# Mutating a nanobody against a RelE/ParE family toxin

Our starting design is a nanobody that sits against a mostly helical face of its target, a type II toxin-antitoxin system RelE/ParE family toxin from Flavobacterium. Every structure and every effect on binding here is a computational prediction, not an experimental measurement.

Target: MEIVIIWSEFANSQLKVIFKYYKIEASLQTAKKITSEISKEVTKLKFHTDLGQKEELLTSKPEKYRYLVKGNYKIIYTFDENNNTIRIVDIFDCRQNPEKLTQSK

Starting nanobody: EVQLQASGGGLVQPGGSLRLSCAASGIVSSIVDMSWYRQAPGKQREVVATITNNDLTGYQDSVEGRFTISRDMAKNTVYLQMNSLKPEDTAVYFCNAKLVYNSGVEYWGQGTQVTVSS

A model of the two together, with the target as the first chain:
């Protein structure tokens, strides 16, 4: 049974913000490179569902949040084993105040 | 390994439209993004449009609003709809794919010529 990756609306919007930022501040090529590297880490989860680490800032939540790191970004996700589904919850810029992560859940 | 087959180029008058297609085969589940590049005579190859496997799209400023990148998951095919074509859009167009595990390695289709001329 193949693993399905689903992106939340919030995670998609965060990736769009990252793309727009680098397109304006650098170039289309740079924006493509940065967002492709994030998408590459996400895609690895299709083949290695336990790759990420436990997200300690969200342990008070009922969901079991995990994360991957790429550059300045945390990729926050959950894994629903019953449906073989990984849900990408957030692409969080680690340079921001950590409270924004817990507020965006 | 992935193979890319590009098609749909041709000769068109200014203001006209063309749709390019890029069909992907092989290990397509590993594709992270697909892009269209173009190379005009005497210029370097440049990215024109890109689409990720979660449908994030982006465009070069000179084509934004005129070109649309899209994909058909069932056919593993990416399209570039080019409207309001200008002579400056004349180039060989190449499709490109980046895969999850082949770091630094990108896959390229054969070029397809687009010529915008009266």
């Amino acid at each position: 049974m193949e693993i399905v990756i689903i992106w939340s609306e919030f995670a998609n919007s965060q990736l769009k913000v990252i793309f727009k930022y680098y397109k304006i501040e650098a170039s289309l090529q740079t924006a493509k490179k940065i967002t492709s590297e994030i998408s590459k880490e996400v895609t690895k989860l299709k083949f290695h569902t336990d790759l990420g680490q436990k997200e300690e800032l969200l342990t008070s939540k009922p969901e079991k949040y995990r994360y991957l790191v790429k550059g300045n970004y945390k990729i926050i996700y959950t894994f629903d084993e019953n449906n073989n589904t990984i849900r990408i919850v957030d692409i969080f810029d680690c340079r921001q105040n950590p409270e924004k992560l817990t507020q965006s859940k | 390994e992935v193979q890319l087959q590009a098609s749909g180029g041709g000769l068109v008058q200014p203001g006209g439209s063309l749709r390019l297609s890029c069909a992907a085969s092989g290990i397509v589940s590993s594709i992270v993004d697909m892009s269209w590049y173009r190379q005009a005579p005497g210029k370097q190859r440049e990215v024109v449009a890109t689409i990720t496997n979660n449908d994030l799209t982006g465009y070069q400023d000179s084509v934004e609003g005129r070109f649309t990148i899209s994909r058909d998951m069932a056919k593993n095919t990416v399209y570039l709809q080019m409207n309001s074509l200008k002579p400056e859009d004349t180039a060989v167009y190449f499709c490109n794919a980046k895969l999850v595990y082949n770091s630094g390695v990108e896959y390229w289709g054969q070029g397809t010529q687009v010529t915008v001329s009266s």

Numbering is sequential along each chain, not an antibody scheme. In CDR1, Asp33 forms a salt bridge with target Lys32 and a hydrogen bond to Ser36. In CDR2, Leu56 nestles among target Leu15, Lys16, Phe19 and Thr35. In CDR3, Val100 lies against target Lys40, Thr43 and Lys44. The framework joins in, with Asp61 and Glu64 both pairing with target Lys23. Each mutant is made from, and compared with, the best nanobody so far, which we call the parent sequence.

1. Ser29→Asn + Asp33→Glu + Leu56→Ser is strongly disfavored by the calculation. No reliable pose emerges, so we reason from the old contacts. Serine probably cannot fill leucine's hydrophobic site, and the longer acid may misplace the salt bridge to target Lys32.

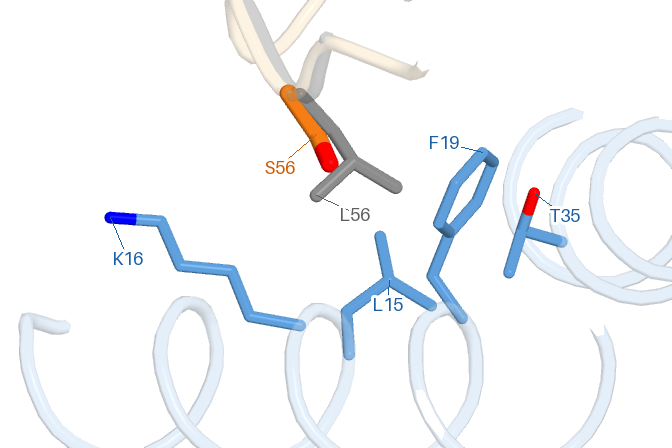
Leu56→Ser, overlaid on the parent pose, has the old side chain in gray, the new in orange, and target Leu15, Lys16, Phe19 and Thr35 in blue. These views use one predicted model apiece and draw its polar contacts as dashes; a bond that most other predictions lack is treated as absent in the text.

2. Asn54→Pro + Tyr101→Phe is predicted to stabilize the complex. Proline still rests on target Trp7 but gives up the hydrogen bond to Asn12. Phenylalanine loses the bond to target His48, keeps Phe47 and adds Lys44. Nearby, nanobody Asn53 trades its hydrogen bond to target Thr43 for a backbone one with Ser39. Nonpolar side chains may suit these aromatic neighbors, though neither mutation can claim the credit alone. Both enter the parent sequence.

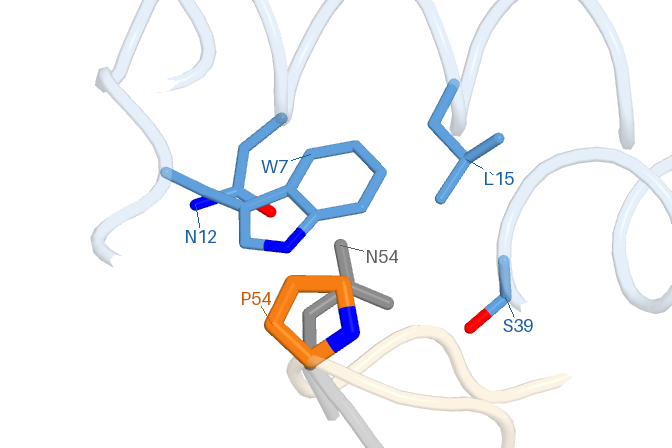
Asn54→Pro is shown with target Trp7, Asn12, Leu15 and Ser39.

3. With Ser35→Asn + Leu56→Phe + Phe101→Ile, computed binding goes down sharply. The nanobody's placement is uncertain. A rigid ring may fit leucine's site poorly, while isoleucine removes the aromatic partner of target Phe47.

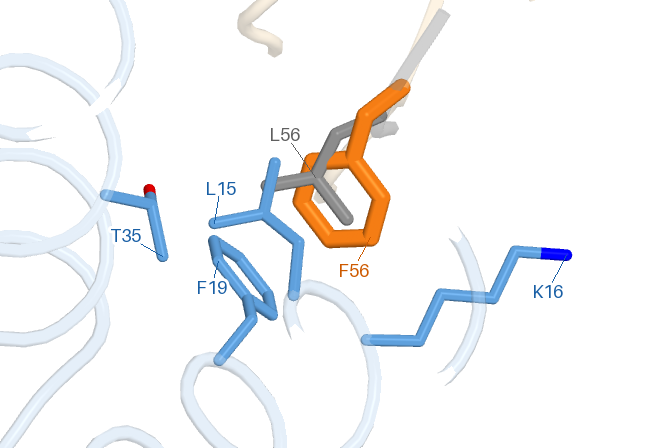
Leu56→Phe is shown with target Leu15, Lys16, Phe19 and Thr35.

4. Asp33→Ser + Phe101→Tyr is expected to hurt considerably. We have no dependable structure, but tyrosine merely restores the starting residue. Suspicion therefore falls on removing the acid that pairs with target Lys32, with nothing to replace it.

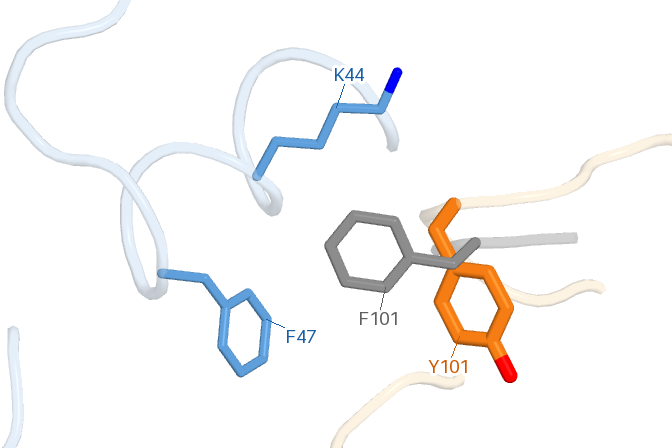
Phe101→Tyr is overlaid on the parent pose beside target Lys44 and Phe47.

5. Predicted binding is much weaker for Ser35→Arg + Tyr59→Arg, and no convincing pose is found. In the parent, Ser35 lies near target Lys32 and Tyr59 makes a backbone hydrogen bond with target Lys23, so both arginines may bring positive charge toward lysines.

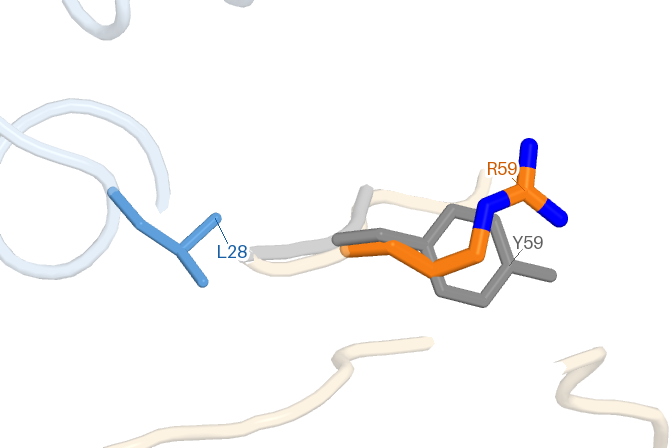
Tyr59→Arg is overlaid on the parent pose beside target Leu28.

6. With Asp33→Ser + Lys98→Glu + Val100→Tyr, computed binding goes up. Look at the charges: Lys98 sits close to target Lys32, like against like, whereas Glu98 forms salt bridges with target Lys32 and Lys40 and a hydrogen bond to Ser36, albeit near the target's acidic Glu37. It seems to take over the job of Asp33, whose replacement hardly reaches the target. Tyr100 keeps valine's contacts and extends to target Phe47, while nanobody Phe101 lets go of target Lys44 and Phe47. We cannot separate the three contributions, and all three mutations join the parent sequence.

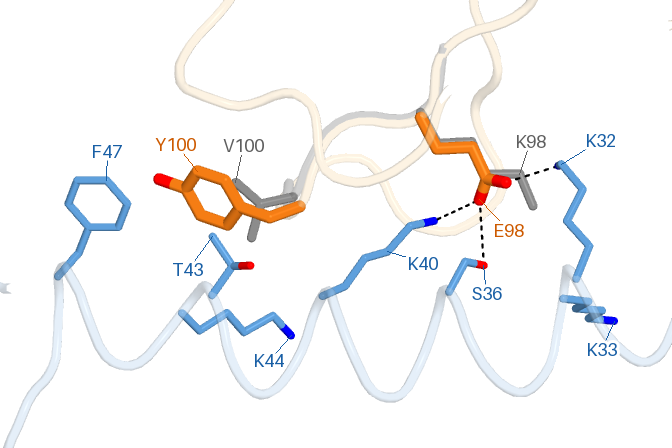
Val100→Tyr and Lys98→Glu are shown with target Lys32, Ser36, Lys40, Thr43, Lys44 and Phe47.

7. Ser35→Arg + Thr50→Asn + Tyr100→Asn is predicted to destabilize the complex severely, and its geometry is unresolved. Arginine may crowd and repel target Lys32, while the asparagines probably sacrifice packing against target Phe19 and Phe47.

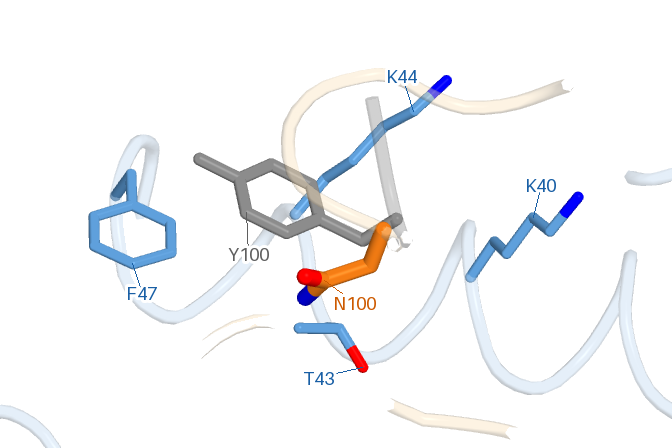
Tyr100→Asn is overlaid on the parent pose beside target Lys40, Thr43, Lys44 and Phe47.

8. The calculation strongly disfavors Tyr59→Phe + Glu98→His + Tyr100→Asp. Phe59 retains the backbone bond to target Lys23, which points us toward CDR3. There, histidine loses both salt bridges, and aspartate touches only target Thr43. An acid at position 100 apparently cannot make up for these losses.

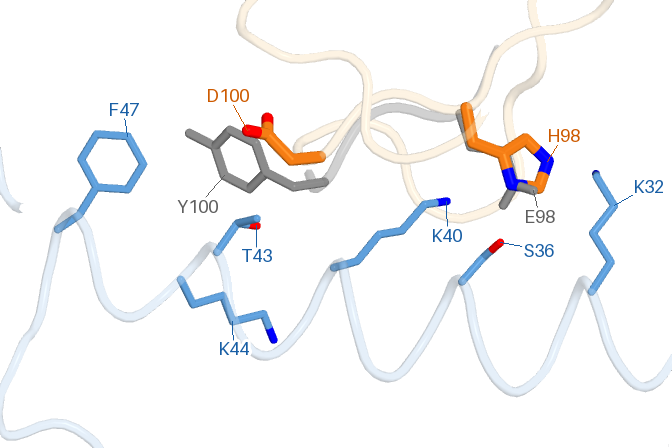
Glu98→His and Tyr100→Asp are shown with target Lys32, Ser36, Lys40, Thr43, Lys44 and Phe47.

9. For Leu56→Gly + Glu98→Asp, predicted binding is far weaker, with no trustworthy pose. Glycine removes the hydrophobic side chain altogether. Aspartate keeps the charge but, being one carbon shorter, may fail to span target Lys32 and Lys40.

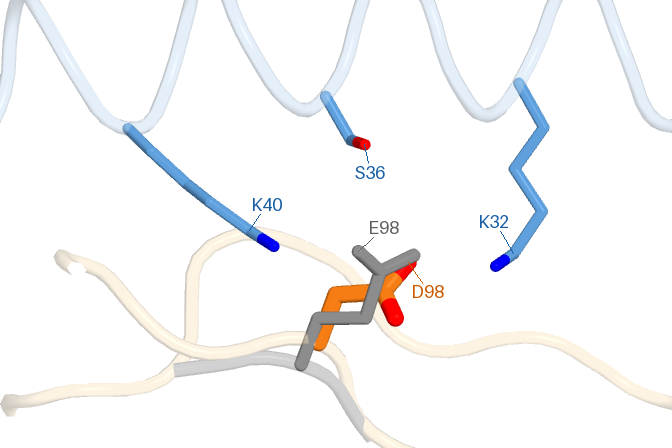
Glu98→Asp is overlaid on the parent pose beside target Lys32, Ser36 and Lys40.

10. Thr52→Gly + Pro54→Ile + Tyr100→His is expected to hurt badly. Isoleucine actually touches more than proline, adding target Asn12 and Leu15. But glycine leaves target Ser36, histidine leaves Lys44, and nanobody Asn53 loses its backbone bond to target Ser39. Adding glycine while removing proline may loosen CDR2.

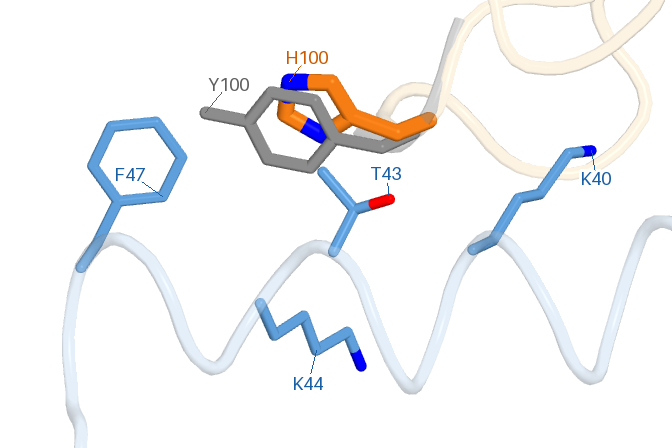
Tyr100→His is shown with target Lys40, Thr43, Lys44 and Phe47.

11. Asn53→Ser + Leu56→Phe + Tyr59→Val sends computed binding steeply down. Positions 53 and 59 keep their backbone hydrogen bonds. Phe56 stays in leucine's site but loses target Lys16, and nanobody Val32 and Thr52 slip off target Thr43 and Ser36, respectively. The ring may disturb the fit, though these modest changes hardly explain so large a drop.

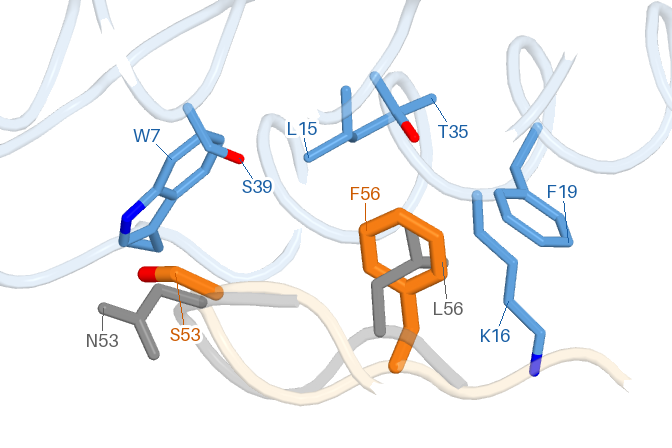
Leu56→Phe and Asn53→Ser are shown with target Trp7, Leu15, Lys16, Phe19, Thr35 and Ser39.

12. Thr57→Ile + Asn96→Lys leaves predicted binding about the same. Position 57 goes from grazing target Phe19 to no lasting contact. Lys96 brings like charge near target Lys32, which loses its packing with nanobody Ser35 and its hydrogen bond with nanobody Tyr37. The contacts do not explain why this is tolerated. We keep the parent sequence.

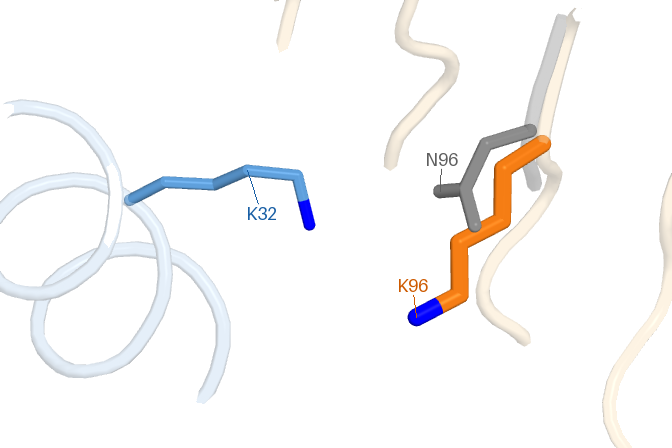
Asn96→Lys is shown with target Lys32.

13. The calculation is largely indifferent to Thr52→Val + Tyr100→Phe + Gly104→Ser. Phenylalanine covers the same target residues as tyrosine, suggesting that the ring matters more than the hydroxyl. Valine only brushes target Ser36, position 104 stays peripheral, and nanobody Glu106 gains a salt bridge with target Lys32, which could mask small losses. These mutations are not carried forward.

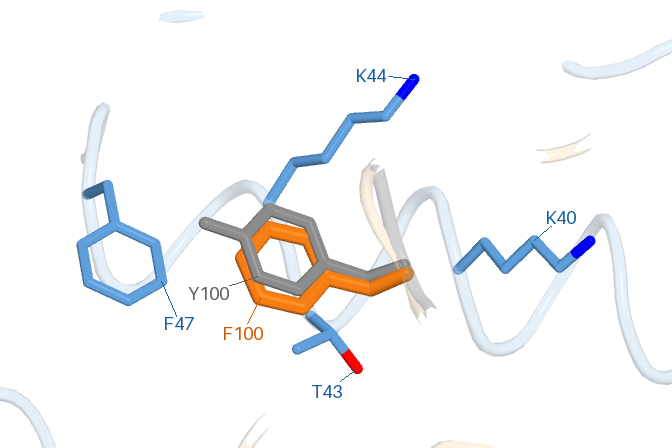
Tyr100→Phe is shown with target Lys40, Thr43, Lys44 and Phe47.

14. Leu56→Tyr + Tyr59→Leu is predicted to destabilize the complex greatly, leaving no clear pose. The backbone bond at position 59 has survived other side chains, so the likelier problem is a bulky, polar-tipped ring in leucine's site.

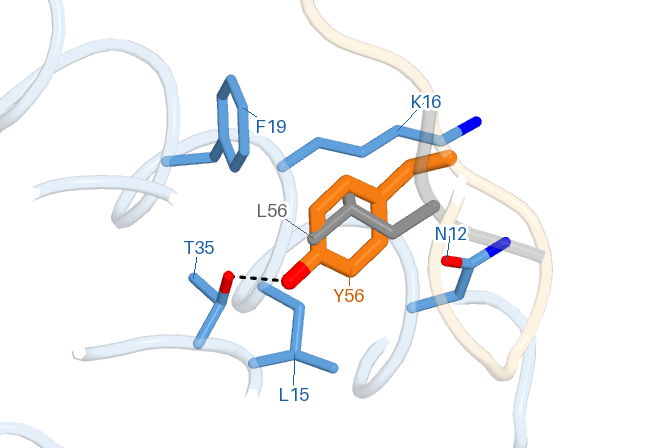
Leu56→Tyr is shown with target Asn12, Leu15, Lys16, Phe19 and Thr35.

15. With Val32→Tyr + Tyr100→Phe + Ser103→Asp, predicted binding is much weaker. Position 32 shifts from target Thr43 to Ser36, and this time Phe100 misses target Lys44 and Phe47. Asp103 only skims the surface. Since Phe100 is tolerated in mutant 13, the large Tyr32 may be displacing its neighbors.

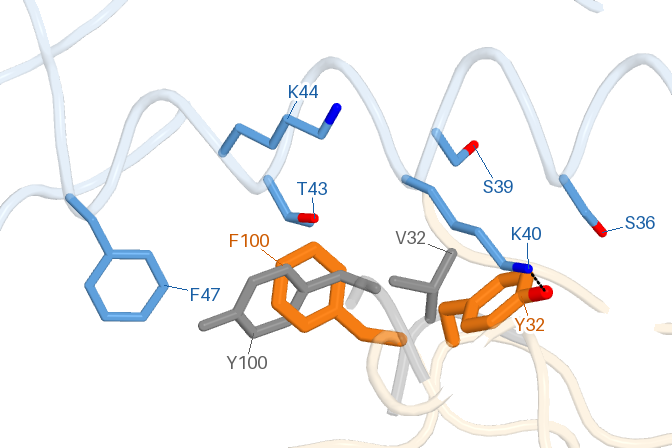
Val32→Tyr and Tyr100→Phe are shown with target Ser36, Ser39, Lys40, Thr43, Lys44 and Phe47.

16. Thr52→Leu + Leu56→Ser is heavily disfavored by the calculation, which cannot place the nanobody reliably. Serine again probably underfills the site beside target Leu15 and Phe19, and leucine may be too large where threonine meets target Ser36.

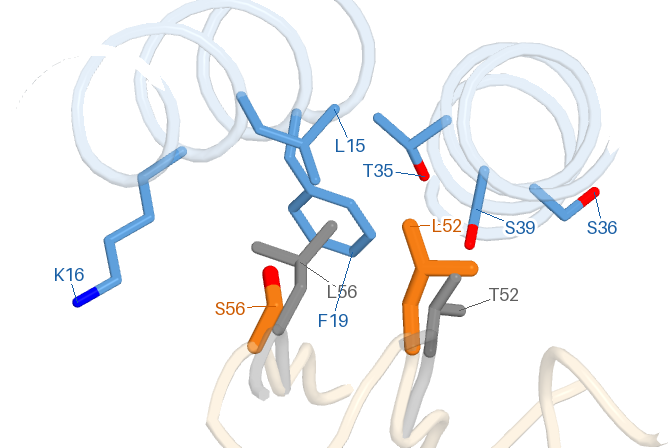
Leu56→Ser and Thr52→Leu are overlaid on the parent pose beside target Leu15, Lys16, Phe19, Thr35, Ser36 and Ser39.

17. For Thr52→Leu + Glu98→Gln + Tyr100→Arg, computed binding goes far down, and the pose is in doubt. Glutamine has glutamate's shape but cannot form its salt bridges, while arginine adds positive charge near target Lys40 and Lys44. Leu52 may contribute too.

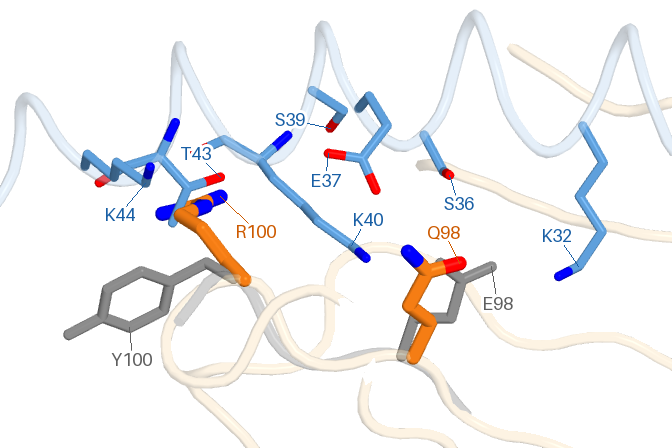
Glu98→Gln and Tyr100→Arg are overlaid on the parent pose beside target Lys32, Ser36, Glu37, Lys40, Thr43 and Lys44.

18. Thr50→Glu + Thr52→His is expected to hurt a great deal, and yields no credible arrangement. An acid near target Lys32 sounds attractive, but Thr50 also lies against target Phe19, where burying a charge could be costly. Histidine may crowd target Ser36.

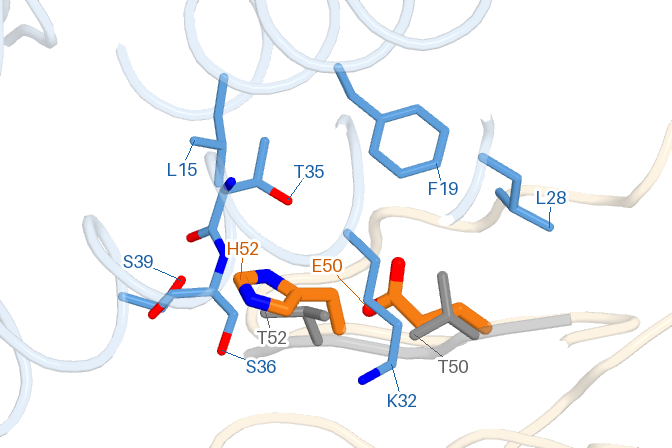
Thr52→His and Thr50→Glu are shown with target Phe19, Lys32, Thr35, Ser36 and Ser39.

The best design overall is mutant 6, carrying Asp33→Ser + Asn54→Pro + Lys98→Glu + Val100→Tyr + Tyr101→Phe. Its predicted binding is far stronger than the starting design's, and its interface is modelled with confidence.

Final nanobody: EVQLQASGGGLVQPGGSLRLSCAASGIVSSIVSMSWYRQAPGKQREVVATITNPDLTGYQDSVEGRFTISRDMAKNTVYLQMNSLKPEDTAVYFCNAELYFNSGVEYWGQGTQVTVSS

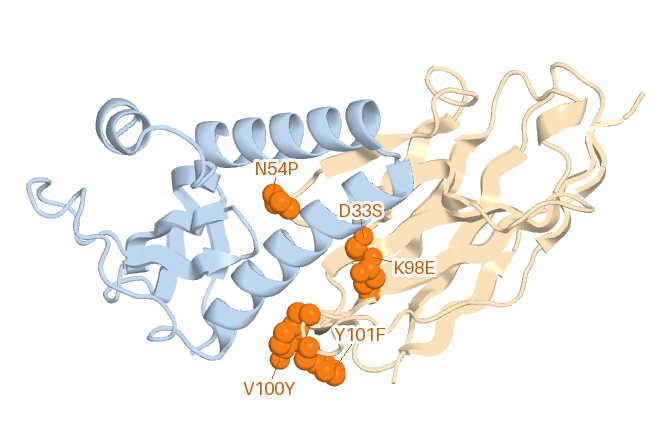
The final complex shows the target in pale blue and the nanobody in pale orange, with side chains that differ from the start as orange spheres.

So what does this target want? The predictions favor a well-placed acid facing its lysine-rich helix, here nanobody Glu98 between target Lys32 and Lys40. They favor tyrosine or phenylalanine at position 100, reaching along that helix to target Phe47, and leucine at 56, against target Leu15 and Phe19. Pro54 on target Trp7, compact residues at nanobody positions 32, 35, 50 and 52, and the untested framework acids on target Lys23 complete the interface.

Because the mutations come in groups, these assignments are inferences. With that caution, the predictions argue against shrinking Leu56 or making it aromatic, adding bulk at the compact positions, putting arginine at 35 or 100, and leaving target Lys32 without an acidic partner.